Biochemist: How does a binder hold on to a surface where acidic side chains, which are costly to strip of water, lie among exposed hydrophobic ones? That is the problem at this site on an Stc1 domain-containing protein from Agaricomycotina, and our binder is a nanobody.

The target sequence is: MAELSTSPTTSSSSIELNDALFCHHGREVCSDCQFDGREDNNLVFGFDPSPRDPLNVPDYSLNKEGKYNCKKHGSDTCNLCYNWKKQISKLNKEAKKSGRKDSGSNFF

The starting nanobody is: QVQLQESGGGLVQAGGSLRLSCAASGNSFLNRPLGWYRQAPGKEREFVAAISYRGYTRYADSVKGRFTISRDNAKNTVYLQMNSLKPEDTAVYYCASLSRKYWGQGTQVTVSS

Predicted complex (target, then binder):
């Protein structure tokens, strides 16, 4: 019989910070984990797929409810530390300026 | 390697319902979103709905409130429940990765008036 964690999700190698998905190291893209959460996060926050750079992740700590508080403000829903929509919008624009293709890649 | 297999299409009267299924194999989609697109004859393929690995959804405006996308990650399967169907919904429906690199073969949905 397989032992289940407190979450029924299929991956114990990923974490969520205010609705954004990261590997257990707290990185959106991680070669060690073979992890790339950019497609899922773009979808969750209302963006088309993009060859953007990874999100900048603030320092965080696990709280007793199994959620991740930003260390600066102690909040698991902090819009200042976990400003994912703002970051994704900025990073999408930067990828476009740099001429990165968002079609024909492994993510499109 | 990834394969996407649609099922559940058919002929239905306007106002009726259908449920499409998309079974994914090849494991590269275990942590990735999947979506539905459709193409009517002579028209470009258009986005219908997408669902993230974690269950967040996005819909085209033309189907909001009528279509529901869901997924069962244990079965690696994504569903599209289509209610209140209109003749304008007639199309081949494709399951696809959001990168649009991987597509199923399509399933025909025909809505008669």
């Amino acid at each position: 019989m397989a032992e289940l964690s407190t979450s029924p999700t299929t991956s114990s190698s990923s974490i969520e910070l205010n609705d954004a998905l990261f590997c257990h190291h707290g990185r959106e893209v991680c070669s060690d984990c073979q992890f790339d959460g950019r497609e899922d996060n773009n979808l969750v926050f209302g963006f088309d797929p993009s060859p953007r750079d990874p999100l900048n992740v603030p320092d965080y700590s696990l709280n007793k409810e199994g959620k991740y508080n930003c260390k600066k403000h102690g909040s698991d829903t902090c819009n200042l530390c976990y400003n994912w929509k703002k970051q994704i919008s900025k990073l999408n624009k930067e990828a476009k300026k740099s001429g990165r293709k968002d079609s024909g890649s492994n993510f499109f | 390697q990834v394969q996407l297999q649609e099922s559940g299409g058919g002929l239905v009267q306007a106002g009726g319902s259908l449920r499409l299924s998309c079974a994914a194999s090849g494991n590269s989609f275990l942590n990735r979103p999947l979506g539905w697109y459709r193409q009517a004859p002579g028209k470009e393929r258009e986005f219908v709905a997408a669902i993230s690995y974690r269950g967040y959804t996005r819909y085209a405006d033309s189907v909001k409130g009528r279509f529901t996308i869901s997924r069962d990650n244990a079965k690696n399967t994504v569903y599209l429940q289509m209610n209140s169907l209109k003749p304008e919904d007639t199309a081949v429906y494709y399951c696809a990765s959001l990168s649009r690199k991987y597509w199923g073969q399509g399933t025909q949905v025909t809505v008669s008036s």

Structural biologist: The structures and binding effects, however believable, are all computed rather than measured. Numbering runs sequentially along each chain, without an antibody scheme. The nanobody starts with its CDR loops around a helical stretch bearing the target's Glu39, Asp40, Leu43 and Val44. Each mutant is compared with the parent sequence, meaning the best design so far.

Biochemist: What happens with asparagine in place of the nanobody's Arg32 in CDR1, and glutamate in place of Arg54 in CDR2?

Structural biologist: Predicted affinity is lower, and no reliable pose emerges. In the parent, Arg32 forms a salt bridge with the target's Glu39. Arg54 bridges to the target's Glu16 and Asp40, hydrogen-bonds to Asn41 and the Asp19 backbone, and lies against Leu21. Glutamate would probably be repelled there, though either change could contribute.

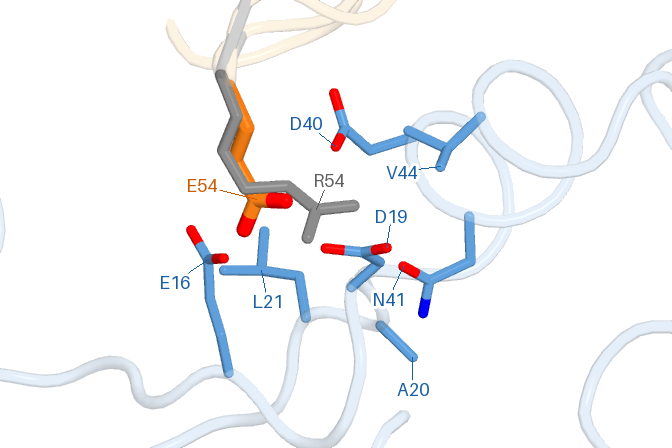
Glutamate in place of Arg54, overlaid on the parent pose near Glu16, Asp19 and Asp40, with the old side chain gray, the new one orange and target residues blue. The close-ups each come from a single predicted structure, whose polar contacts are dashed; the description keeps to bonds found in a majority of the models.

Biochemist: And glutamine in place of Pro33 in CDR1, with arginine in place of Leu98 in CDR3?

Structural biologist: This pair also lowers predicted affinity, leaving the placement uncertain. Pro33 rests on the target's Glu39 and Asp40, and Leu98 on its Leu43. Losing proline's rigidity or putting a charge beside that leucine might be responsible.

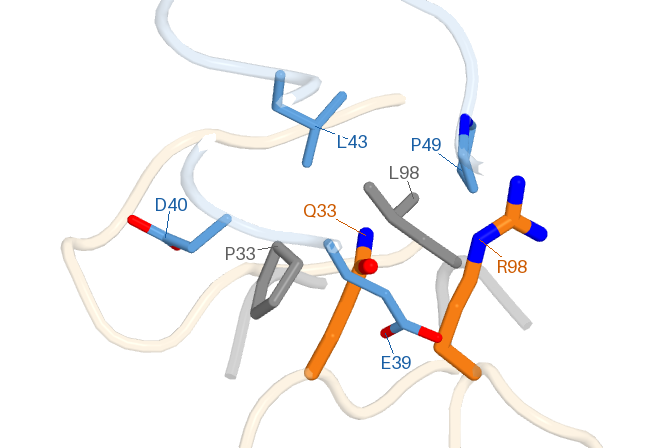
Glutamine in place of Pro33 and arginine in place of Leu98, with the target's Glu39, Asp40, Leu43 and Pro49.

Biochemist: What about just tyrosine in place of Arg54?

Structural biologist: Predicted affinity is lower, with no dependable pose. Tyrosine can pack and donate a hydrogen bond, but it lacks the charge to pair with the target's Glu16 and Asp40, which likely matters.

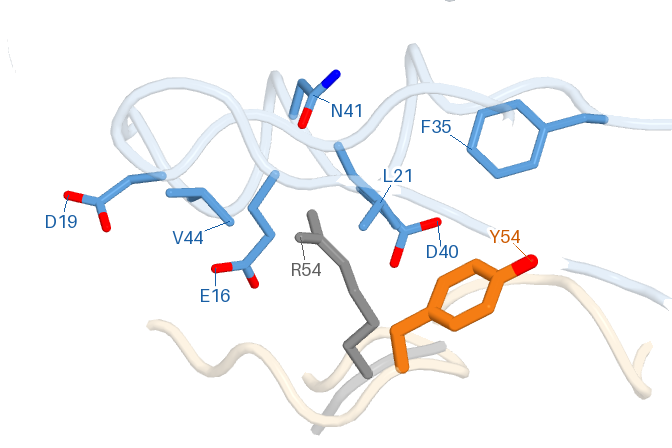
Tyrosine in place of Arg54, near the target's Glu16, Leu21 and Asp40.

Biochemist: Elsewhere in CDR2, how about threonine in place of Ser52 and asparagine in place of Tyr56?

Structural biologist: The mutant has lower predicted affinity and cannot be placed confidently. Ser52 sits against the target's Leu43, and Tyr56 against its Val44. A branched threonine may crowd the leucine, or asparagine may cover the valine poorly.

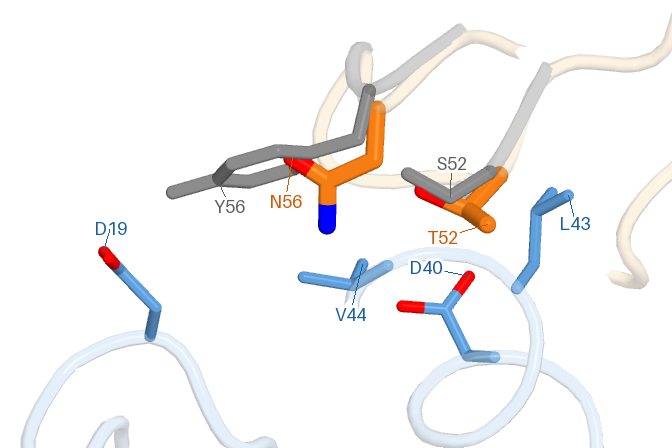
Threonine in place of Ser52 and asparagine in place of Tyr56, overlaid on the parent pose by the target's Leu43 and Val44.

Biochemist: Suppose we have asparagine in place of Arg32, with methionine in place of Ser99 in CDR3?

Structural biologist: Predicted affinity is about the same, so the parent stays. The salt bridge to the target's Glu39 goes, and Asn32 only grazes its Asp36. Met99, like the serine, merely brushes Glu39. The pose shifts, taking the nanobody's Ala50 and Leu98 off the target's Leu43. Nothing obvious compensates, but that salt bridge appears dispensable here.

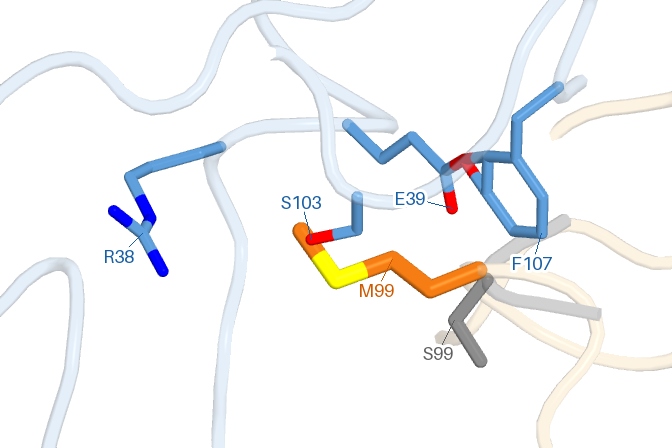
Methionine in place of Ser99, with the parent overlaid on the new pose, near the target's Arg38 and Glu39.

Biochemist: What of lysine in place of Asn31 in CDR1, plus valine in place of Ser52?

Structural biologist: Together they give lower predicted affinity and an unresolved pose. Asn31 has only a glancing contact with the target's Ser11. Valine, branched like threonine, may fit badly against the target's Leu43, but I can't separate its effect from lysine's.

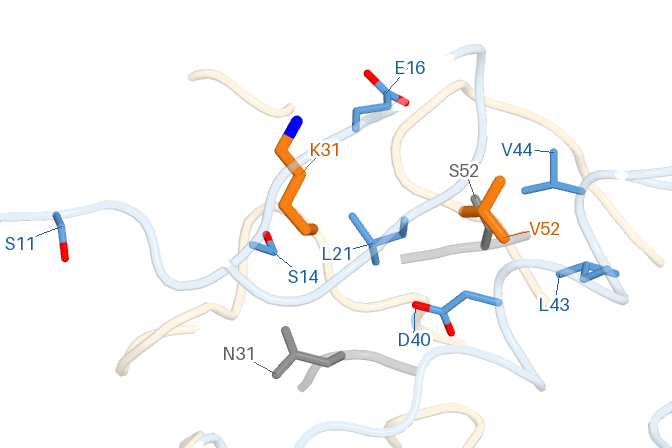
Lysine in place of Asn31 and valine in place of Ser52, with the target's Ser11, Leu21 and Leu43.

Biochemist: And aspartate in place of Arg54?

Structural biologist: Predicted affinity comes out lower, without a trustworthy pose. Aspartate would bring a short, negative side chain to where arginine pairs with the target's Glu16 and Asp40, presumably replacing attraction with repulsion.

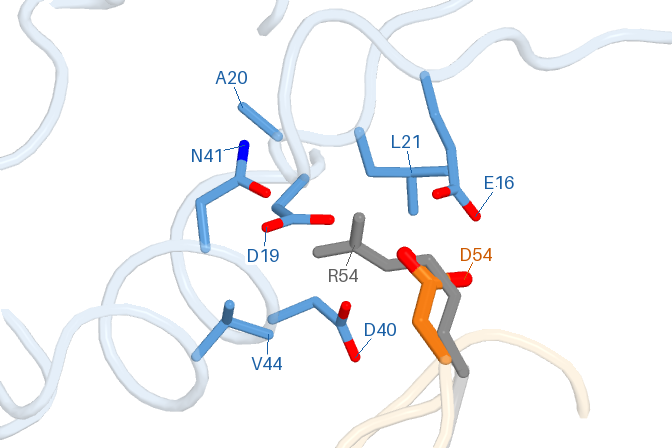
Aspartate in place of Arg54, overlaid on the parent pose near the target's Glu16, Asp19 and Asp40.

Biochemist: How about alanine in place of Ser28 in CDR1, and threonine in place of Lys101 in CDR3?

Structural biologist: Predicted affinity is higher, and this becomes the parent sequence. Neither new residue touches the target consistently, whereas Lys101 brushed its Ser105 and Phe108. The nanobody's Arg58 gains packing against that Phe108, but the contacts don't clearly explain the improvement or show which change matters.

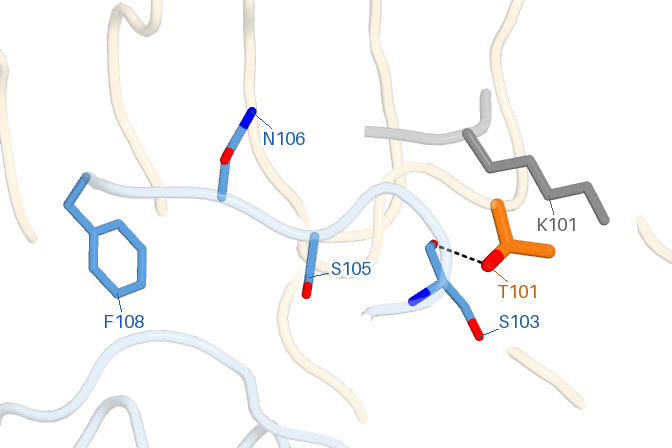
Threonine in place of Lys101, near the target's Ser105 and Phe108.

Biochemist: On that parent, what does histidine in place of Arg54 do?

Structural biologist: It makes predicted affinity much lower, and the pose is uncertain. Histidine is shorter and mostly neutral, so it probably cannot reproduce arginine's salt bridges to the target's Glu16 and Asp40.

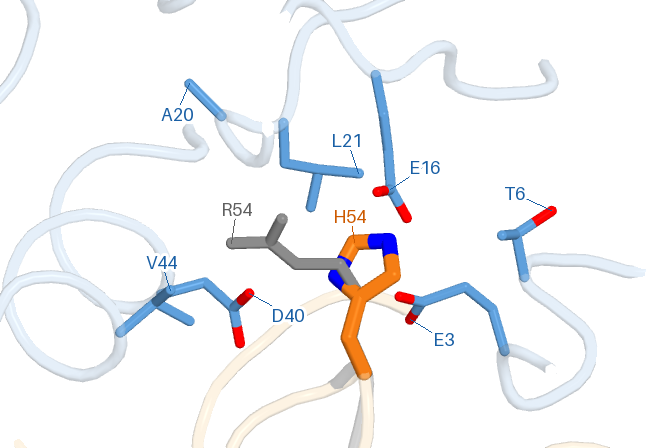
Histidine in place of Arg54, overlaid on the parent pose near the target's Glu16, Leu21 and Asp40.

Biochemist: And methionine in place of Tyr56?

Structural biologist: That mutant's predicted affinity is lower, with no well-defined placement. Methionine is hydrophobic enough for the target's Val44, so perhaps the contact benefits from a flat, rigid ring that a flexible chain cannot imitate.

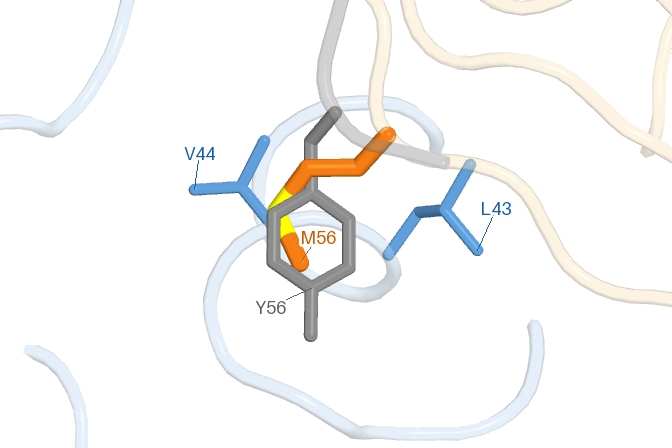
Methionine in place of Tyr56, beside the target's Leu43 and Val44.

Biochemist: What about phenylalanine in place of Asn31?

Structural biologist: Predicted affinity is higher, so the change is carried forward. In this parent, Asn31 lies against the target's Phe35. Phenylalanine keeps that contact and extends to its Ser14 and Leu21, plausibly burying more hydrophobic surface. The gain comes even though the nanobody's Ala50 and Leu98 lose contact with the target's Phe108.

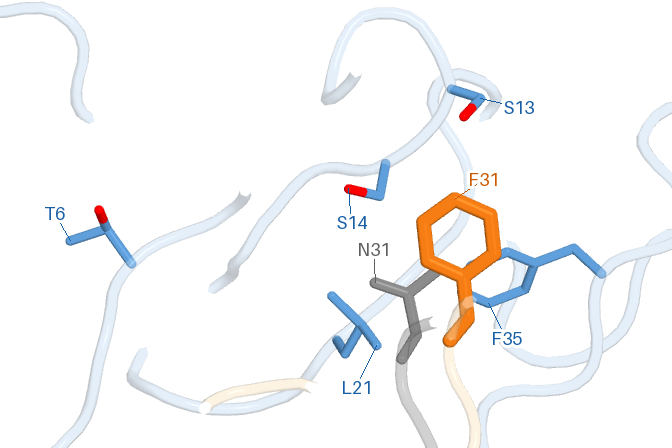
Phenylalanine in place of Asn31, with the target's Ser14, Leu21 and Phe35.

Biochemist: With Phe31 present, how does tyrosine in place of Arg54 fare?

Structural biologist: Predicted affinity is far lower, and no convincing pose forms. The added packing in CDR1 apparently cannot make up for arginine's network with the target's Glu16, Asp19, Asp40 and Asn41.

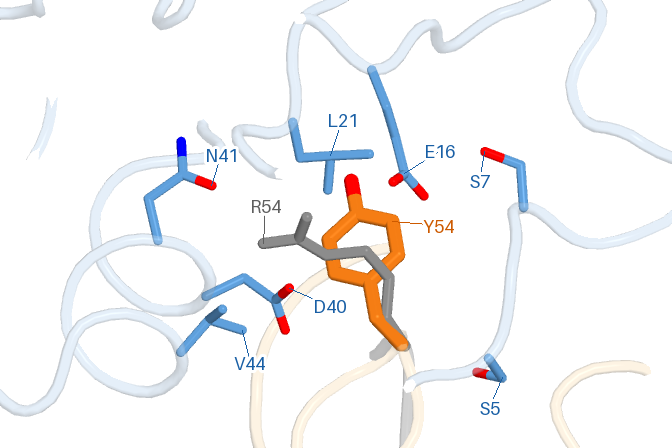
Tyrosine in place of Arg54, overlaid on the parent pose near the target's Glu16, Asp40 and Asn41.

Biochemist: And histidine in place of Tyr56?

Structural biologist: Here predicted affinity is higher, giving a new parent. Histidine rests on the target's Val44 as tyrosine did, consistent with a preference for a ring. The nanobody's Arg58 also regains a salt bridge to the target's Asp48 that the starting design had. The smaller ring may help indirectly, but that link is uncertain.

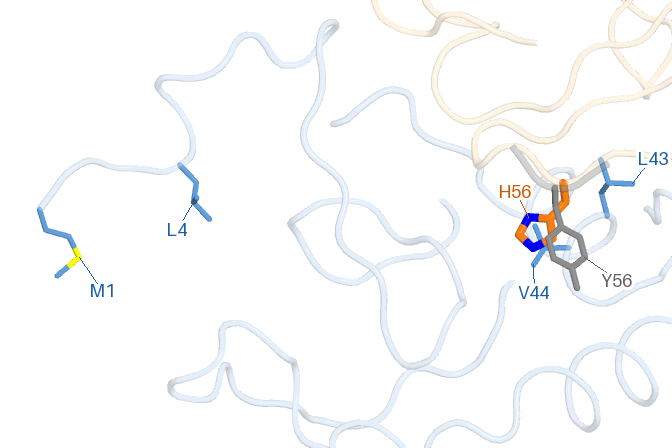
Histidine in place of Tyr56, beside the target's Leu43 and Val44.

Biochemist: What happens with tyrosine in place of both Leu30 in CDR1 and Ser52?

Structural biologist: Predicted affinity is much lower, and the mutant has no reliable placement. Leu30 only skims the target's Thr10, while Ser52 sits right against its Leu43. I suspect crowding at position 52, although every larger residue there comes with a second change.

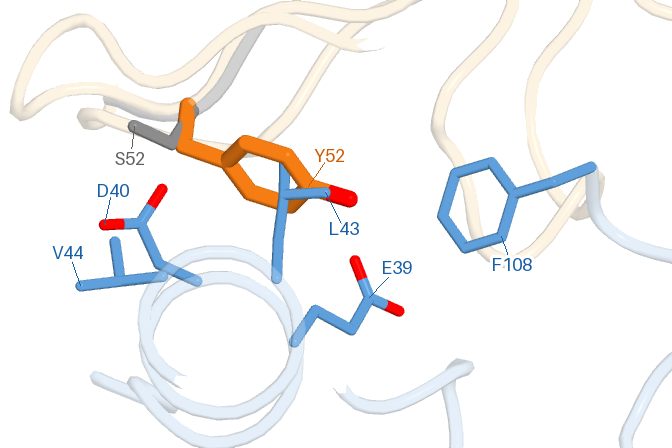
Tyrosine in place of Ser52, overlaid on the parent pose near the target's Asp40, Leu43 and Val44.

Biochemist: How about aspartate in place of Ile51 in CDR2?

Structural biologist: The result is far lower predicted affinity. Either residue makes only marginal contact with the target's Leu43, and the nanobody's Arg54 loses its packing on the target's Val44. That seems too little to explain it. This isoleucine usually faces a nanobody's core, so a charge might disturb the loop's support.

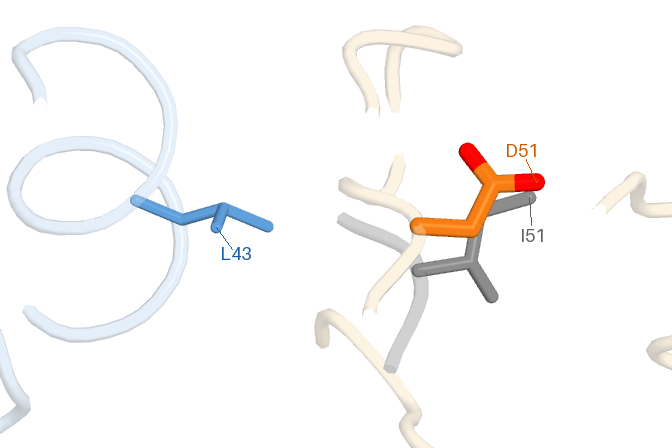
Aspartate in place of Ile51, near the target's Leu43.

Biochemist: And alanine in place of Pro33, with asparagine in place of Arg58 in CDR2?

Structural biologist: Predicted affinity is much lower again, with the pose unresolved. Pro33 fits against the target's Glu39 and Asp40, while Arg58 lies along its Leu43 and pairs with Asp48. Alanine offers less surface and rigidity, and asparagine lacks the reach and charge, so both could contribute.

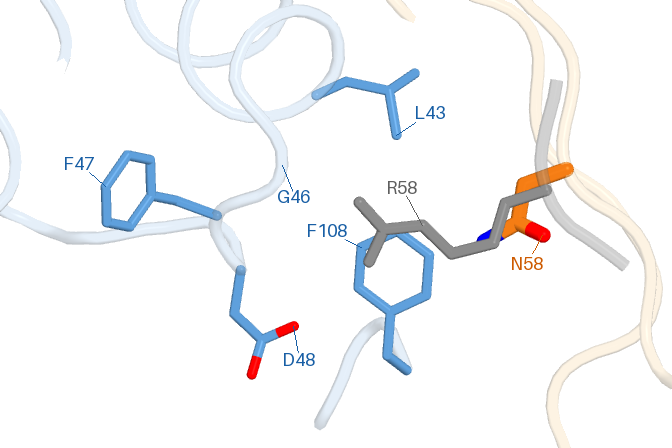
Asparagine in place of Arg58, with the target's Leu43 and Asp48.

Biochemist: What about histidine in place of Arg54, together with serine in place of Arg100 in CDR3?

Structural biologist: Predicted affinity is lower, though this mutant does have a pose. His54 packs against the target's Glu16 and Leu21 and hydrogen-bonds to Asp40 and the Asp19 backbone. The salt bridges and the bond to the target's Asn41 are gone, suggesting that a neutral donor is only a partial substitute. Ser100 also loses arginine's faint contact with the target's Gly104 and Ser105.

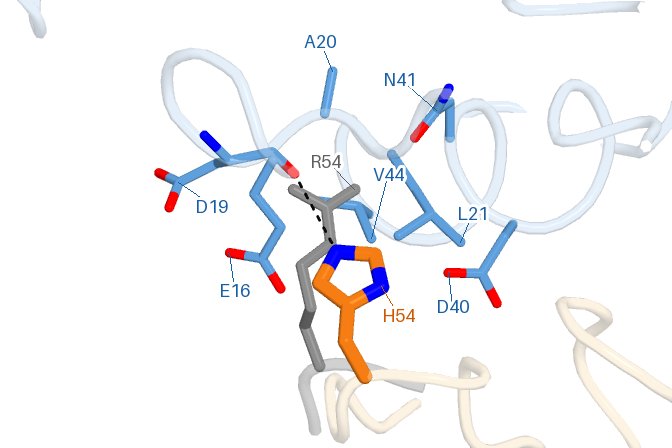
Histidine in place of Arg54, with the target's Glu16, Asp19, Leu21 and Asp40.

Biochemist: And alanine in place of Phe31?

Structural biologist: That leaves predicted affinity far lower. The ring covers the target's Ser12, Ser13, Ser14, Leu21 and Phe35, whereas alanine makes no lasting contact. New packing between the nanobody's Arg58 and the target's Gly46 doesn't compensate. This supports the idea that the ring earns its place by filling that patch.

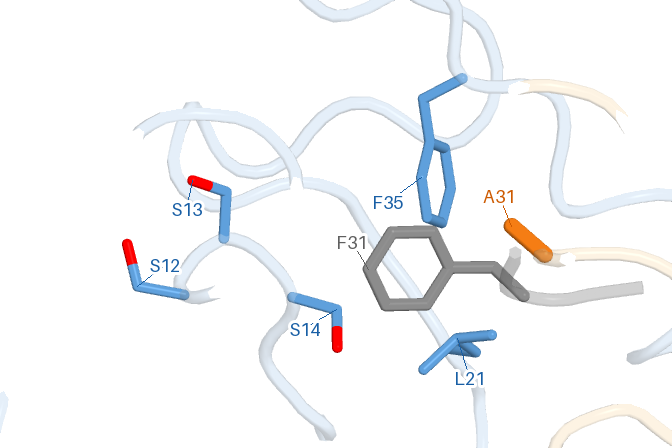
Alanine in place of Phe31, near the target's Ser14, Leu21 and Phe35.

Biochemist: What about tyrosine in place of Leu98, with asparagine in place of Ser99?

Structural biologist: Predicted affinity is higher, and both changes are kept. In this parent, Leu98 rests on the target's Pro49. Tyr98 spreads across the target's Leu43, Asp48 and Pro49 and hydrogen-bonds to the Phe47 backbone. Ser99 bonded to the target's Glu39 and Ser103; Asn99 bonds to Glu39 through its own backbone and packs against Glu39, Pro49 and Asp102. The pose shifts, and the nanobody's Arg58 leaves the target's Leu43. Broader CDR3 coverage probably helps, but neither change can take the credit alone.

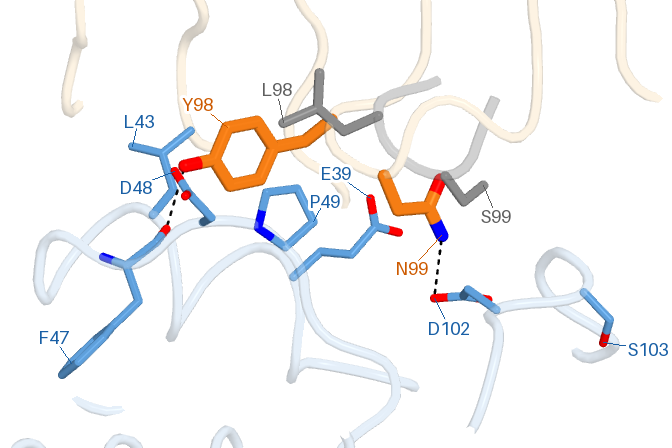
Tyrosine in place of Leu98 and asparagine in place of Ser99, with the target's Glu39, Leu43, Phe47 and Pro49.

Biochemist: Which design comes out best overall?

Structural biologist: That one, carrying Ala28, Phe31, His56, Tyr98, Asn99 and Thr101. Its predicted affinity is much higher than the starting nanobody's, though the modelled interface is only moderately confident.

Its sequence is: QVQLQESGGGLVQAGGSLRLSCAASGNAFLFRPLGWYRQAPGKEREFVAAISYRGHTRYADSVKGRFTISRDNAKNTVYLQMNSLKPEDTAVYYCASYNRTYWGQGTQVTVSS

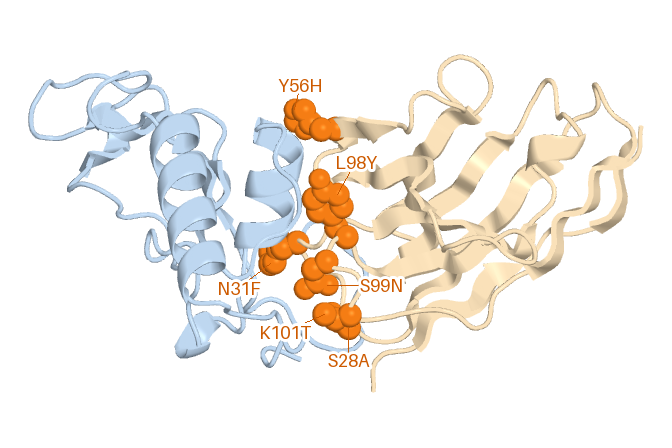
The final complex, with the target pale blue, the nanobody pale orange and side chains that differ from the start as orange spheres.

Biochemist: So what does this target want from a binder?

Structural biologist: The predictions favor a long, positive side chain among its acids, with rings over the neighboring hydrophobic patches. On the nanobody, the clearest preferences are Arg54 between the target's Glu16 and Asp40, and Phe31 on its Leu21 and Phe35. A ring at 56, preferably histidine, suits the target's Val44.

Paired changes give less certain support to Tyr98 and Asn99 around the target's Pro49, Pro33 and a small Ser52 against its helix, and Arg58 opposite its Asp48. Arg32's salt bridge seems more negotiable. The predictions argue against acidic or neutral replacements at 54, a tiny side chain at 31, methionine at 56 and aspartate in place of Ile51.